Client: The target is Metanogen output domain-containing protein from Candidatus Lokiarchaeota archaeon.

Target sequence: MEEKYKGWFEGFSNVVSEQLGTTIRDEILEKCENCQKVSNDSEMAVCVKEVMDRFDRTVKDEDKRHIVMETLGNYCVQNILKTAGEVKEISEGVEDIVKNLNEKFDTEFVKLEGNIIHSTLNRCLCHWGVKETKVPISITYCHCSLGWMKTLFKTLLDKPVEVDLIQSVITGSDSCKFVIHLD

Starting nanobody: QVQLVESGGGLVQTGGSLRLSCAASGRTSNIFYMGWFRQAPGKEREFVSSIDWDSDFTFYANSVKGRFTISRDNAKNTVYLQMNSLKAEDTAVYYCAALHSPLRDYSDAEDYSYWGQGTQVTVSS

Structure prediction before any mutation:
Amino acid sequence: MEEKYKGWFEGFSNVVSEQLGTTIRDEILEKCENCQKVSNDSEMAVCVKEVMDRFDRTVKDEDKRHIVMETLGNYCVQNILKTAGEVKEISEGVEDIVKNLNEKFDTEFVKLEGNIIHSTLNRCLCHWGVKETKVPISITYCHCSLGWMKTLFKTLLDKPVEVDLIQSVITGSDSCKFVIHLD
Amino acid sequence: QVQLVESGGGLVQTGGSLRLSCAASGRTSNIFYMGWFRQAPGKEREFVSSIDWDSDFTFYANSVKGRFTISRDNAKNTVYLQMNSLKAEDTAVYYCAALHSPLRDYSDAEDYSYWGQGTQVTVSS
Repeated sequence: MEEKYKGWFEGFSNVVSEQLGTTIRDEILEKCENCQKVSNDSEMAVCVKEVMDRFDRTVKDEDKRHIVMETLGNYCVQNILKTAGEVKEISEGVEDIVKNLNEKFDTEFVKLEGNIIHSTLNRCLCHWGVKETKVPISITYCHCSLGWMKTLFKTLLDKPVEVDLIQSVITGSDSCKFVIHLD
Repeated sequence: QVQLVESGGGLVQTGGSLRLSCAASGRTSNIFYMGWFRQAPGKEREFVSSIDWDSDFTFYANSVKGRFTISRDNAKNTVYLQMNSLKAEDTAVYYCAALHSPLRDYSDAEDYSYWGQGTQVTVSS
């Protein structure tokens, strides 16, 4: 397995084991036929699709699945939290945070409209290879992006925020859309 | 903007070593990753290694892991690629690249915004 992809499997395995137990982890991961060798993004997308289908089938409580995936998103966001802190330090209020975040990330990542921040991405936020999927992947996976967004904006705003996932590329839409609630 | 200048390429025998350097200049405060890619004749540009600009995290393609080491000197805005145990298959033009956004894939050449002009590495058998 290519080194890039090992981190995802280790992270997912650890979170499932910790929150749901090793029997459930083994049912999802040890029986994944497409996960034996992953050497590129296309093979990773096929593997993640099978893992998510197994996850959905094995764990019927969707809140438990969502919390697992959000925890993974919190791991993925850690590499940008220093930058988020720097953006916060130079910003005066939410409007300035949005402006400076887009400038720092070199993209129109977010837009402020009243008490709502809209985020639209033309491609999947996740860099683990799922963007190369040829078939829809379960929306369960995209709760990783919710965890990522919640932690990012908690850092930027010094308070927990609610985030809604509106649509995603890997589930068949033309973009990933999120709504961050400021109130 | 960011300008990248590679150096250190050359001709080396199989089993030998080379050290590549990439000096970054201009607006370097926005760099998230610095990376090395390579392209052999008739092949697509492929990922070699990358480093998180602000941390110790490094990433390697399987084909070079254990033989190549990426490092940085932030005081000089320079990234190094130490290449040991070189093989004929390592013969390529090596490119340094810079990635400004954490929303992009550090292993995907199409996600990198700034590129050097490349330095030739030739490994003779």

Consultant: All structures and binding changes here are computed, not measured.

Client: What does P102D do, numbering sequentially along the nanobody?

Consultant: Pro102 in CDR3 rests against the target's Ile80 and Phe105. With aspartate, computed binding goes down, and the candidate has no reliable pose. A charge probably suits this nonpolar patch poorly, and the loop loses proline's rigidity.

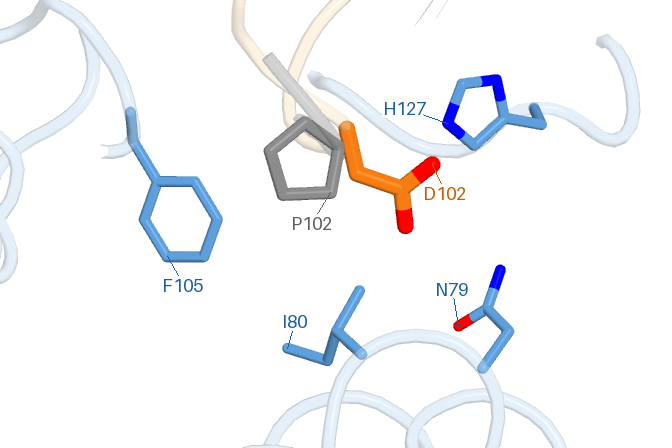
P102D, with the old side chain gray, the new one orange, and target residues, including Ile80 and Phe105, blue. Here and below, any dashes link polar atoms that lie close in one sampled model; the text follows the consensus of the predictions, so the two can differ.

Client: And P102K+D105L?

Consultant: Besides the proline, this replaces CDR3's Asp105, which forms salt bridges with target Lys4 and Lys131 but lies near target Asp41. Predicted affinity decreases, and placement is uncertain. Either charging the nonpolar contact or losing the salt bridges could be responsible.

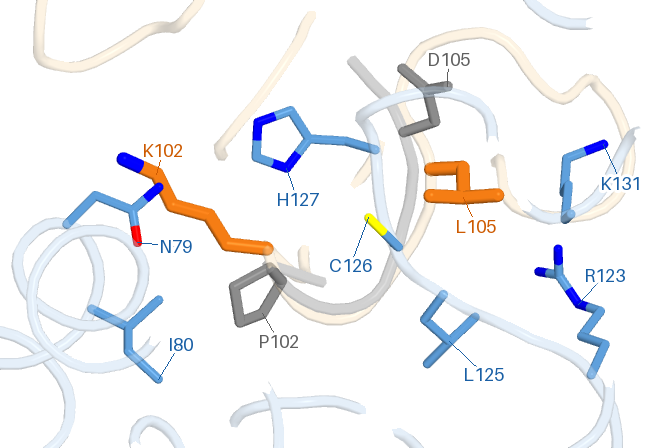
P102K+D105L with target Ile80, His127 and Lys131.

Client: What about H100L?

Consultant: His100 in CDR3 only grazes target Lys104 and Asp106. Predicted binding is essentially unchanged, so the start remains the working design. Leucine brushes those residues and target Phe105, apparently too lightly to matter.

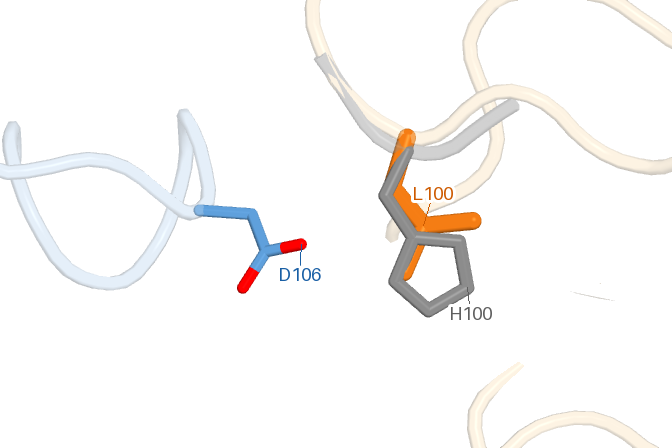
H100L with target Asp106.

Client: How does D105N+Y106D fare?

Consultant: Asp105 holds those salt bridges, while neighboring Tyr106 just brushes target Lys4. This is expected to be a weaker binder, with no dependable pose. Moving the acid along one position may not replace its pairing, though losing the tyrosine could also matter.

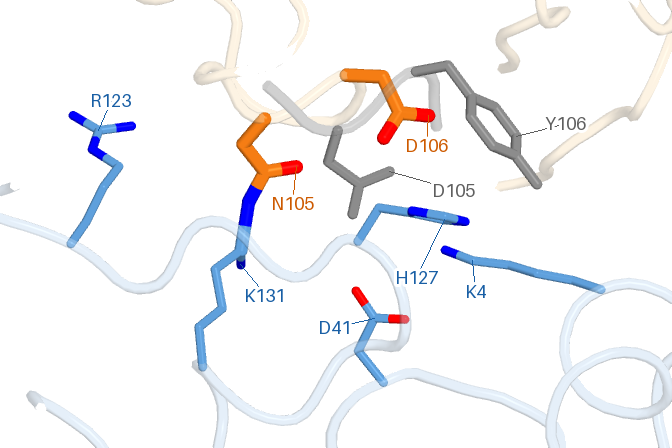
D105N+Y106D with target Lys4, Asp41 and Lys131.

Client: What happens with R27Y+L103M?

Consultant: Arg27 in CDR1 hardly reaches target Glu103, whereas Leu103 in CDR3 nestles among target Phe105, Phe109, Leu125 and Trp148. The modelled interaction gets weaker, and the pose is doubtful. Flexible methionine may fit that pocket less well, but neither mutation is isolated.

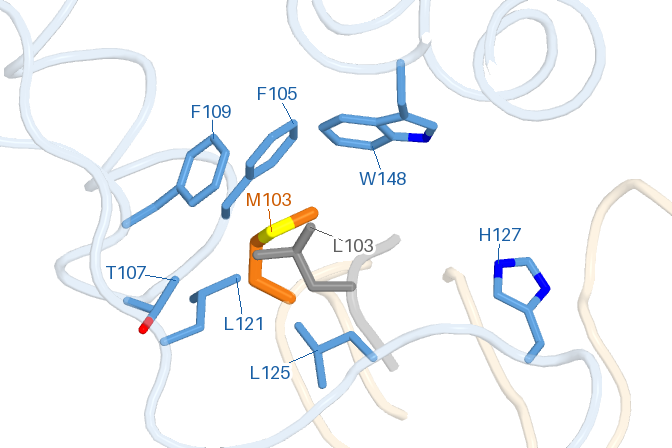
L103M with target Phe105, Phe109, Leu125 and Trp148.

Client: And D52F+P102G?

Consultant: Asp52 in CDR2 skims target Asn79, and Pro102 covers the Ile80 and Phe105 patch. Predicted binding is reduced, without a trustworthy pose. Glycine may loosen the loop, or phenylalanine may crowd the target's asparagine.

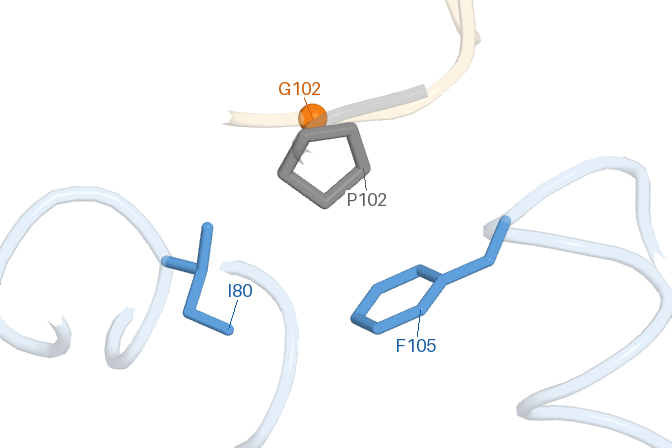
P102G, laid onto the earlier design's pose, with target Ile80 and Phe105.

Client: What about S29I+L103I?

Consultant: The backbone of CDR1's Ser29 hydrogen-bonds to target Lys104, and Leu103 occupies the hydrophobic pocket. Computed binding stays about level, so neither mutation is kept. Ile29 merely grazes the lysine, while Ile103 retains leucine's partners, suggesting the pocket accepts another branched aliphatic side chain.

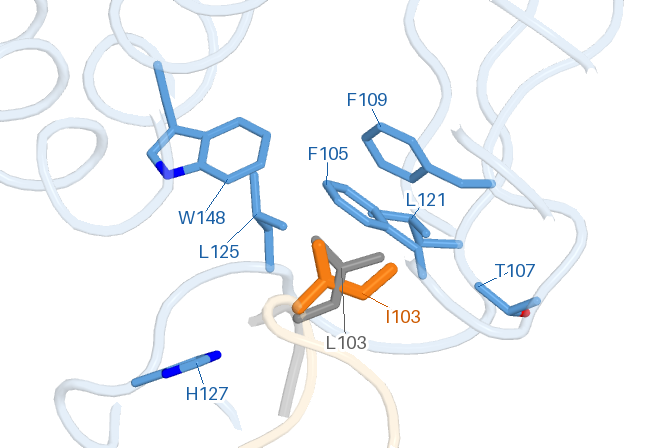
L103I with target Phe105, Phe109, Leu125 and Trp148.

Client: How about S29D+P102G?

Consultant: These sites supply the backbone bond to target Lys104 and the packing against target Ile80 and Phe105. Predicted affinity decreases, with no settled pose. Losing proline is a plausible cause, since that also hurt alone, but Asp29 may contribute.

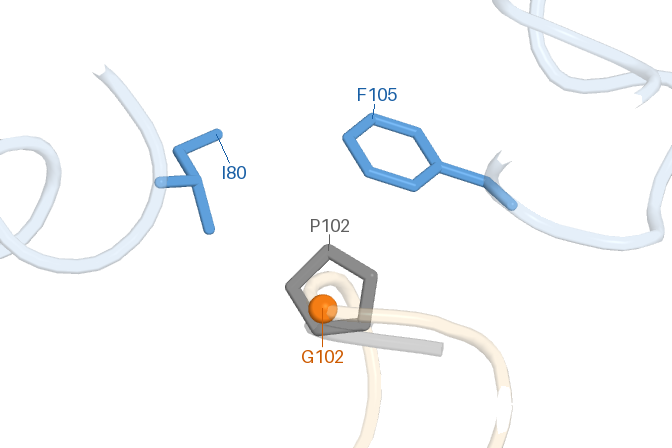
P102G with target Ile80 and Phe105.

Client: What does R104G do?

Consultant: Arg104 in CDR3 bonds through its backbone to target His127, and its positive charge lies near target Arg123. Computed binding goes up, and this becomes the working design. Glycine keeps the backbone bond and probably relieves charge repulsion, although binder Asn30 loses its hydrogen bond to target Lys104.

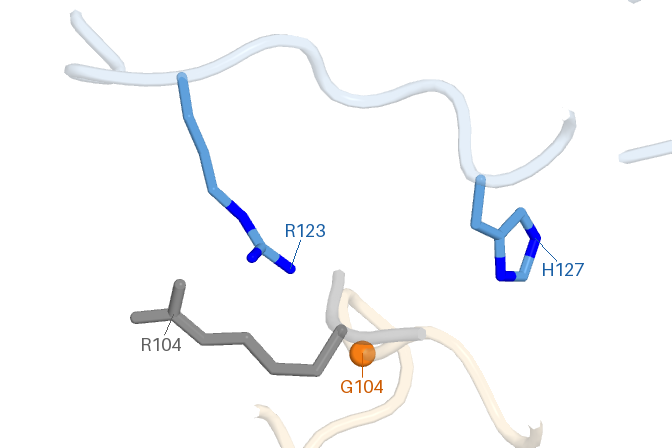
R104G with target Arg123 and His127.

Client: And H100P on that background?

Consultant: Here His100 touches and hydrogen-bonds to target Asp106. The modelled interaction holds roughly steady, so histidine stays. Proline keeps the touch without the bond. Possibly in compensation, binder Ser29 regains its backbone bond to target Lys104, and Ser101 settles against target Phe105.

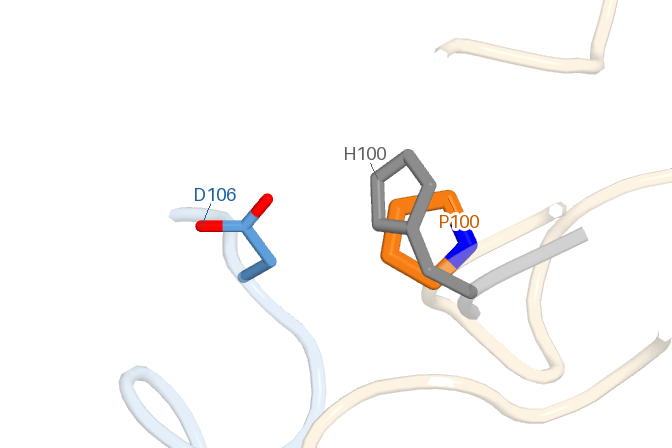
H100P with target Asp106.

Client: What about Y106I?

Consultant: The binder's Tyr106 makes only glancing contact with target Lys4. Predicted binding is sharply reduced, and no reliable pose emerges. That contact doesn't explain the drop; the ring may support CDR3's shape.

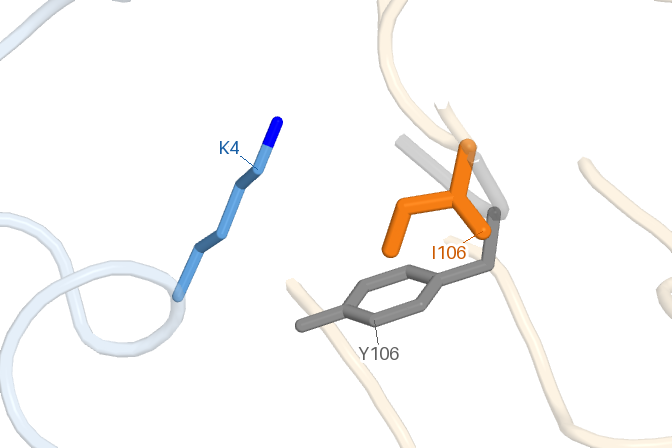
Y106I with target Lys4.

Client: How does S101L+D105Q fare?

Consultant: Ser101 in CDR3 hydrogen-bonds to the backbone of target Phe105. Asp105 has its lysine salt bridges and now leans on target His127. The modelled interaction gets much weaker, leaving placement uncertain. Leucine lacks the hydroxyl and glutamine the charge, so either loss could matter.

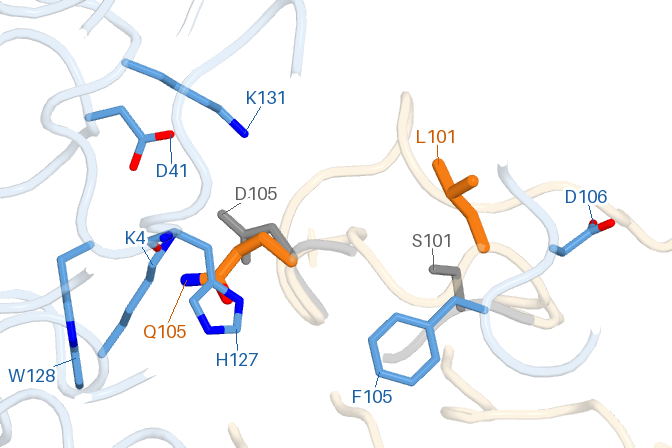
S101L+D105Q, laid onto the earlier design's pose, with target Lys4, Phe105 and Lys131.

Client: And D54H+P102I?

Consultant: Asp54 in CDR2 lightly touches target Thr83, and Pro102 still sits on its nonpolar patch. Computed binding goes down steeply, with no convincing pose. Isoleucine is nonpolar too, so proline's shape may be what counts, though His54 could be responsible.

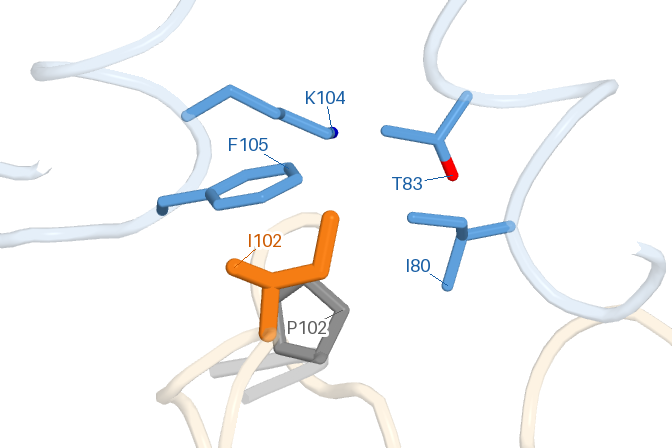
P102I, laid onto the earlier design's pose, with target Ile80 and Phe105.

Client: What happens with F32H+D52Y?

Consultant: Phe32 in CDR1 lies against target Ile80, and Asp52 skims target Asn79. The candidate is expected to be a far weaker binder, and its pose is unresolved. Polar histidine may suit the isoleucine poorly, or tyrosine may be too bulky at 52.

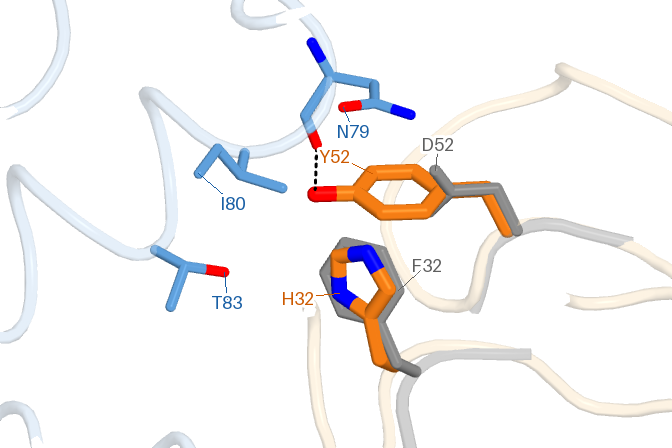
F32H+D52Y with target Asn79, Ile80 and Thr83.

Client: What about Y33E+Y106L?

Consultant: Tyr33 in CDR1 hydrogen-bonds to target Asn79, while Tyr106 brushes target Lys4. Predicted affinity decreases greatly, without a dependable pose. Replacing Tyr106 alone was already costly, so the effect of Glu33 remains unclear.

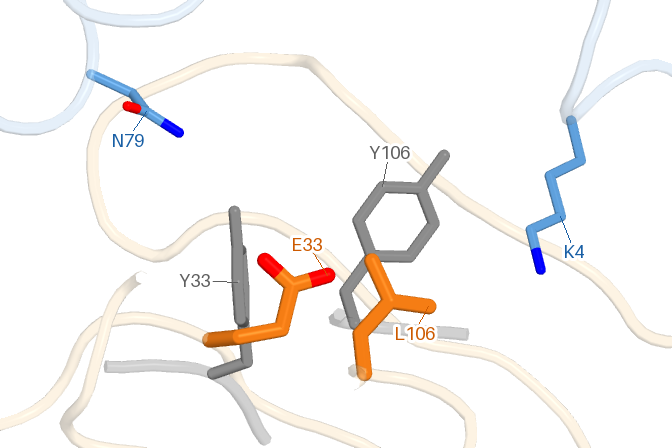
Y33E+Y106L with target Lys4 and Asn79.

Client: And D52N+W53S?

Consultant: Asp52 scarcely meets target Asn79, and its CDR2 neighbor Trp53 has no consistent target contact. Predicted binding is improved, and both mutations join the working design. Asn52 hydrogen-bonds to the backbone of target Asn79, Ser53 grazes target Thr83, and binder Phe57 now rests on target Gln78 and Asn79. Framework Asn62 loses its bond to the backbone of target Glu3. An amide donor and less bulk may let CDR2 seat closer, but their shares can't be separated.

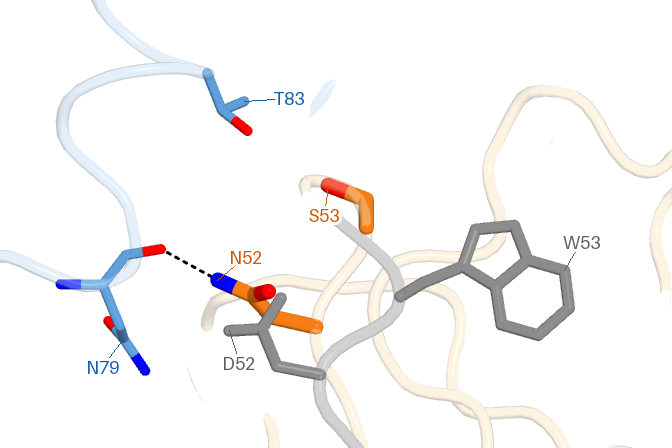
D52N+W53S with target Asn79 and Thr83.

Client: How does D54S+S113D fare?

Consultant: Asp54 now presses on target Lys82, near negatively charged target Glu86. Ser113 in CDR3 has no lasting target contact. Predicted affinity increases, so the working design takes both. Ser54 keeps the lysine contact, and Asp113 stays off the target. Binder Pro102 loses target Ile80, while Asp105 and Asp108 lose their salt bridges to target Lys131. Relieved repulsion from Glu86 may outweigh these losses, though Asp113 could help indirectly.

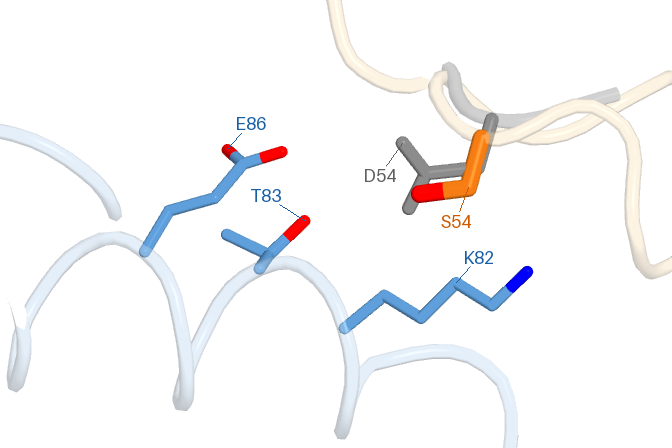
D54S with target Lys82, Thr83 and Glu86.

Client: What about D56Y+F59Y?

Consultant: In the CDR2 region, Asp56 lies against target Lys82, and Phe59 grazes target Asn79. The modelled interaction gets far weaker. Tyr56 finds no stable contact, and Tyr59 still only grazes. The salt bridges to target Lys131 return, but binder Ser54 loses target Lys82, and Leu103 loses target Trp148. An acid may suit Lys82 better than a bulky ring, though neither mutation is isolated.

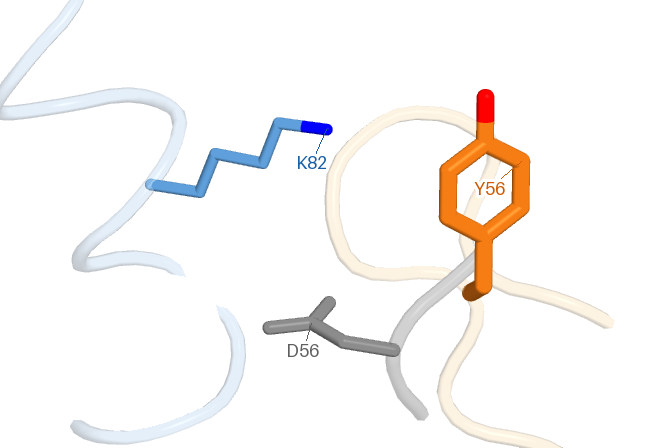
D56Y with target Lys82.

Client: Which design comes out best overall?

Consultant: The one carrying D52N+W53S+D54S+R104G+S113D. It is expected to be a much stronger binder than the start, with moderate confidence in its modelled interface.

Final sequence: QVQLVESGGGLVQTGGSLRLSCAASGRTSNIFYMGWFRQAPGKEREFVSSINSSSDFTFYANSVKGRFTISRDNAKNTVYLQMNSLKAEDTAVYYCAALHSPLGDYSDAEDYDYWGQGTQVTVSS

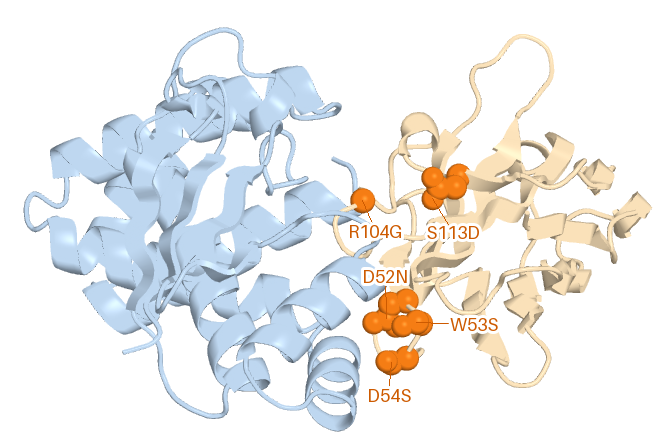
The whole final complex, with the target pale blue, the binder pale orange and side chains differing from the start as orange spheres.

Client: What does this target want from a binder?

Consultant: In CDR3, the predictions favor a branched aliphatic residue at 103, in the target pocket of Phe105, Phe109, Leu125 and Trp148. Around it they favor Pro102 against target Phe105, Ser101 bonding to that residue's backbone, glycine at 104, and tyrosine at 106 despite its slight contact. The retained charge pairs join binder Asp105, Asp111 and Lys65 to target Lys4, Arg123 and Glu3, respectively. Pairing with target Lys131 appears dispensable.

In CDR1 and CDR2, they favor aromatic Phe32, Tyr33 and Phe57 along the target's Gln78 to Thr83 stretch, an amide at 52, small polar residues at 53 and 54, and Asp56 beside target Lys82. Much of this rests on paired mutations or unchanged contacts, so individual preferences are tentative.

The predictions argue against replacing Pro102 or Tyr106 and against positive charge near target Arg123. Less firmly, they disfavor neutralizing binder Asp105, an acid near target Glu86, and bulky rings at binder positions 52 and 56.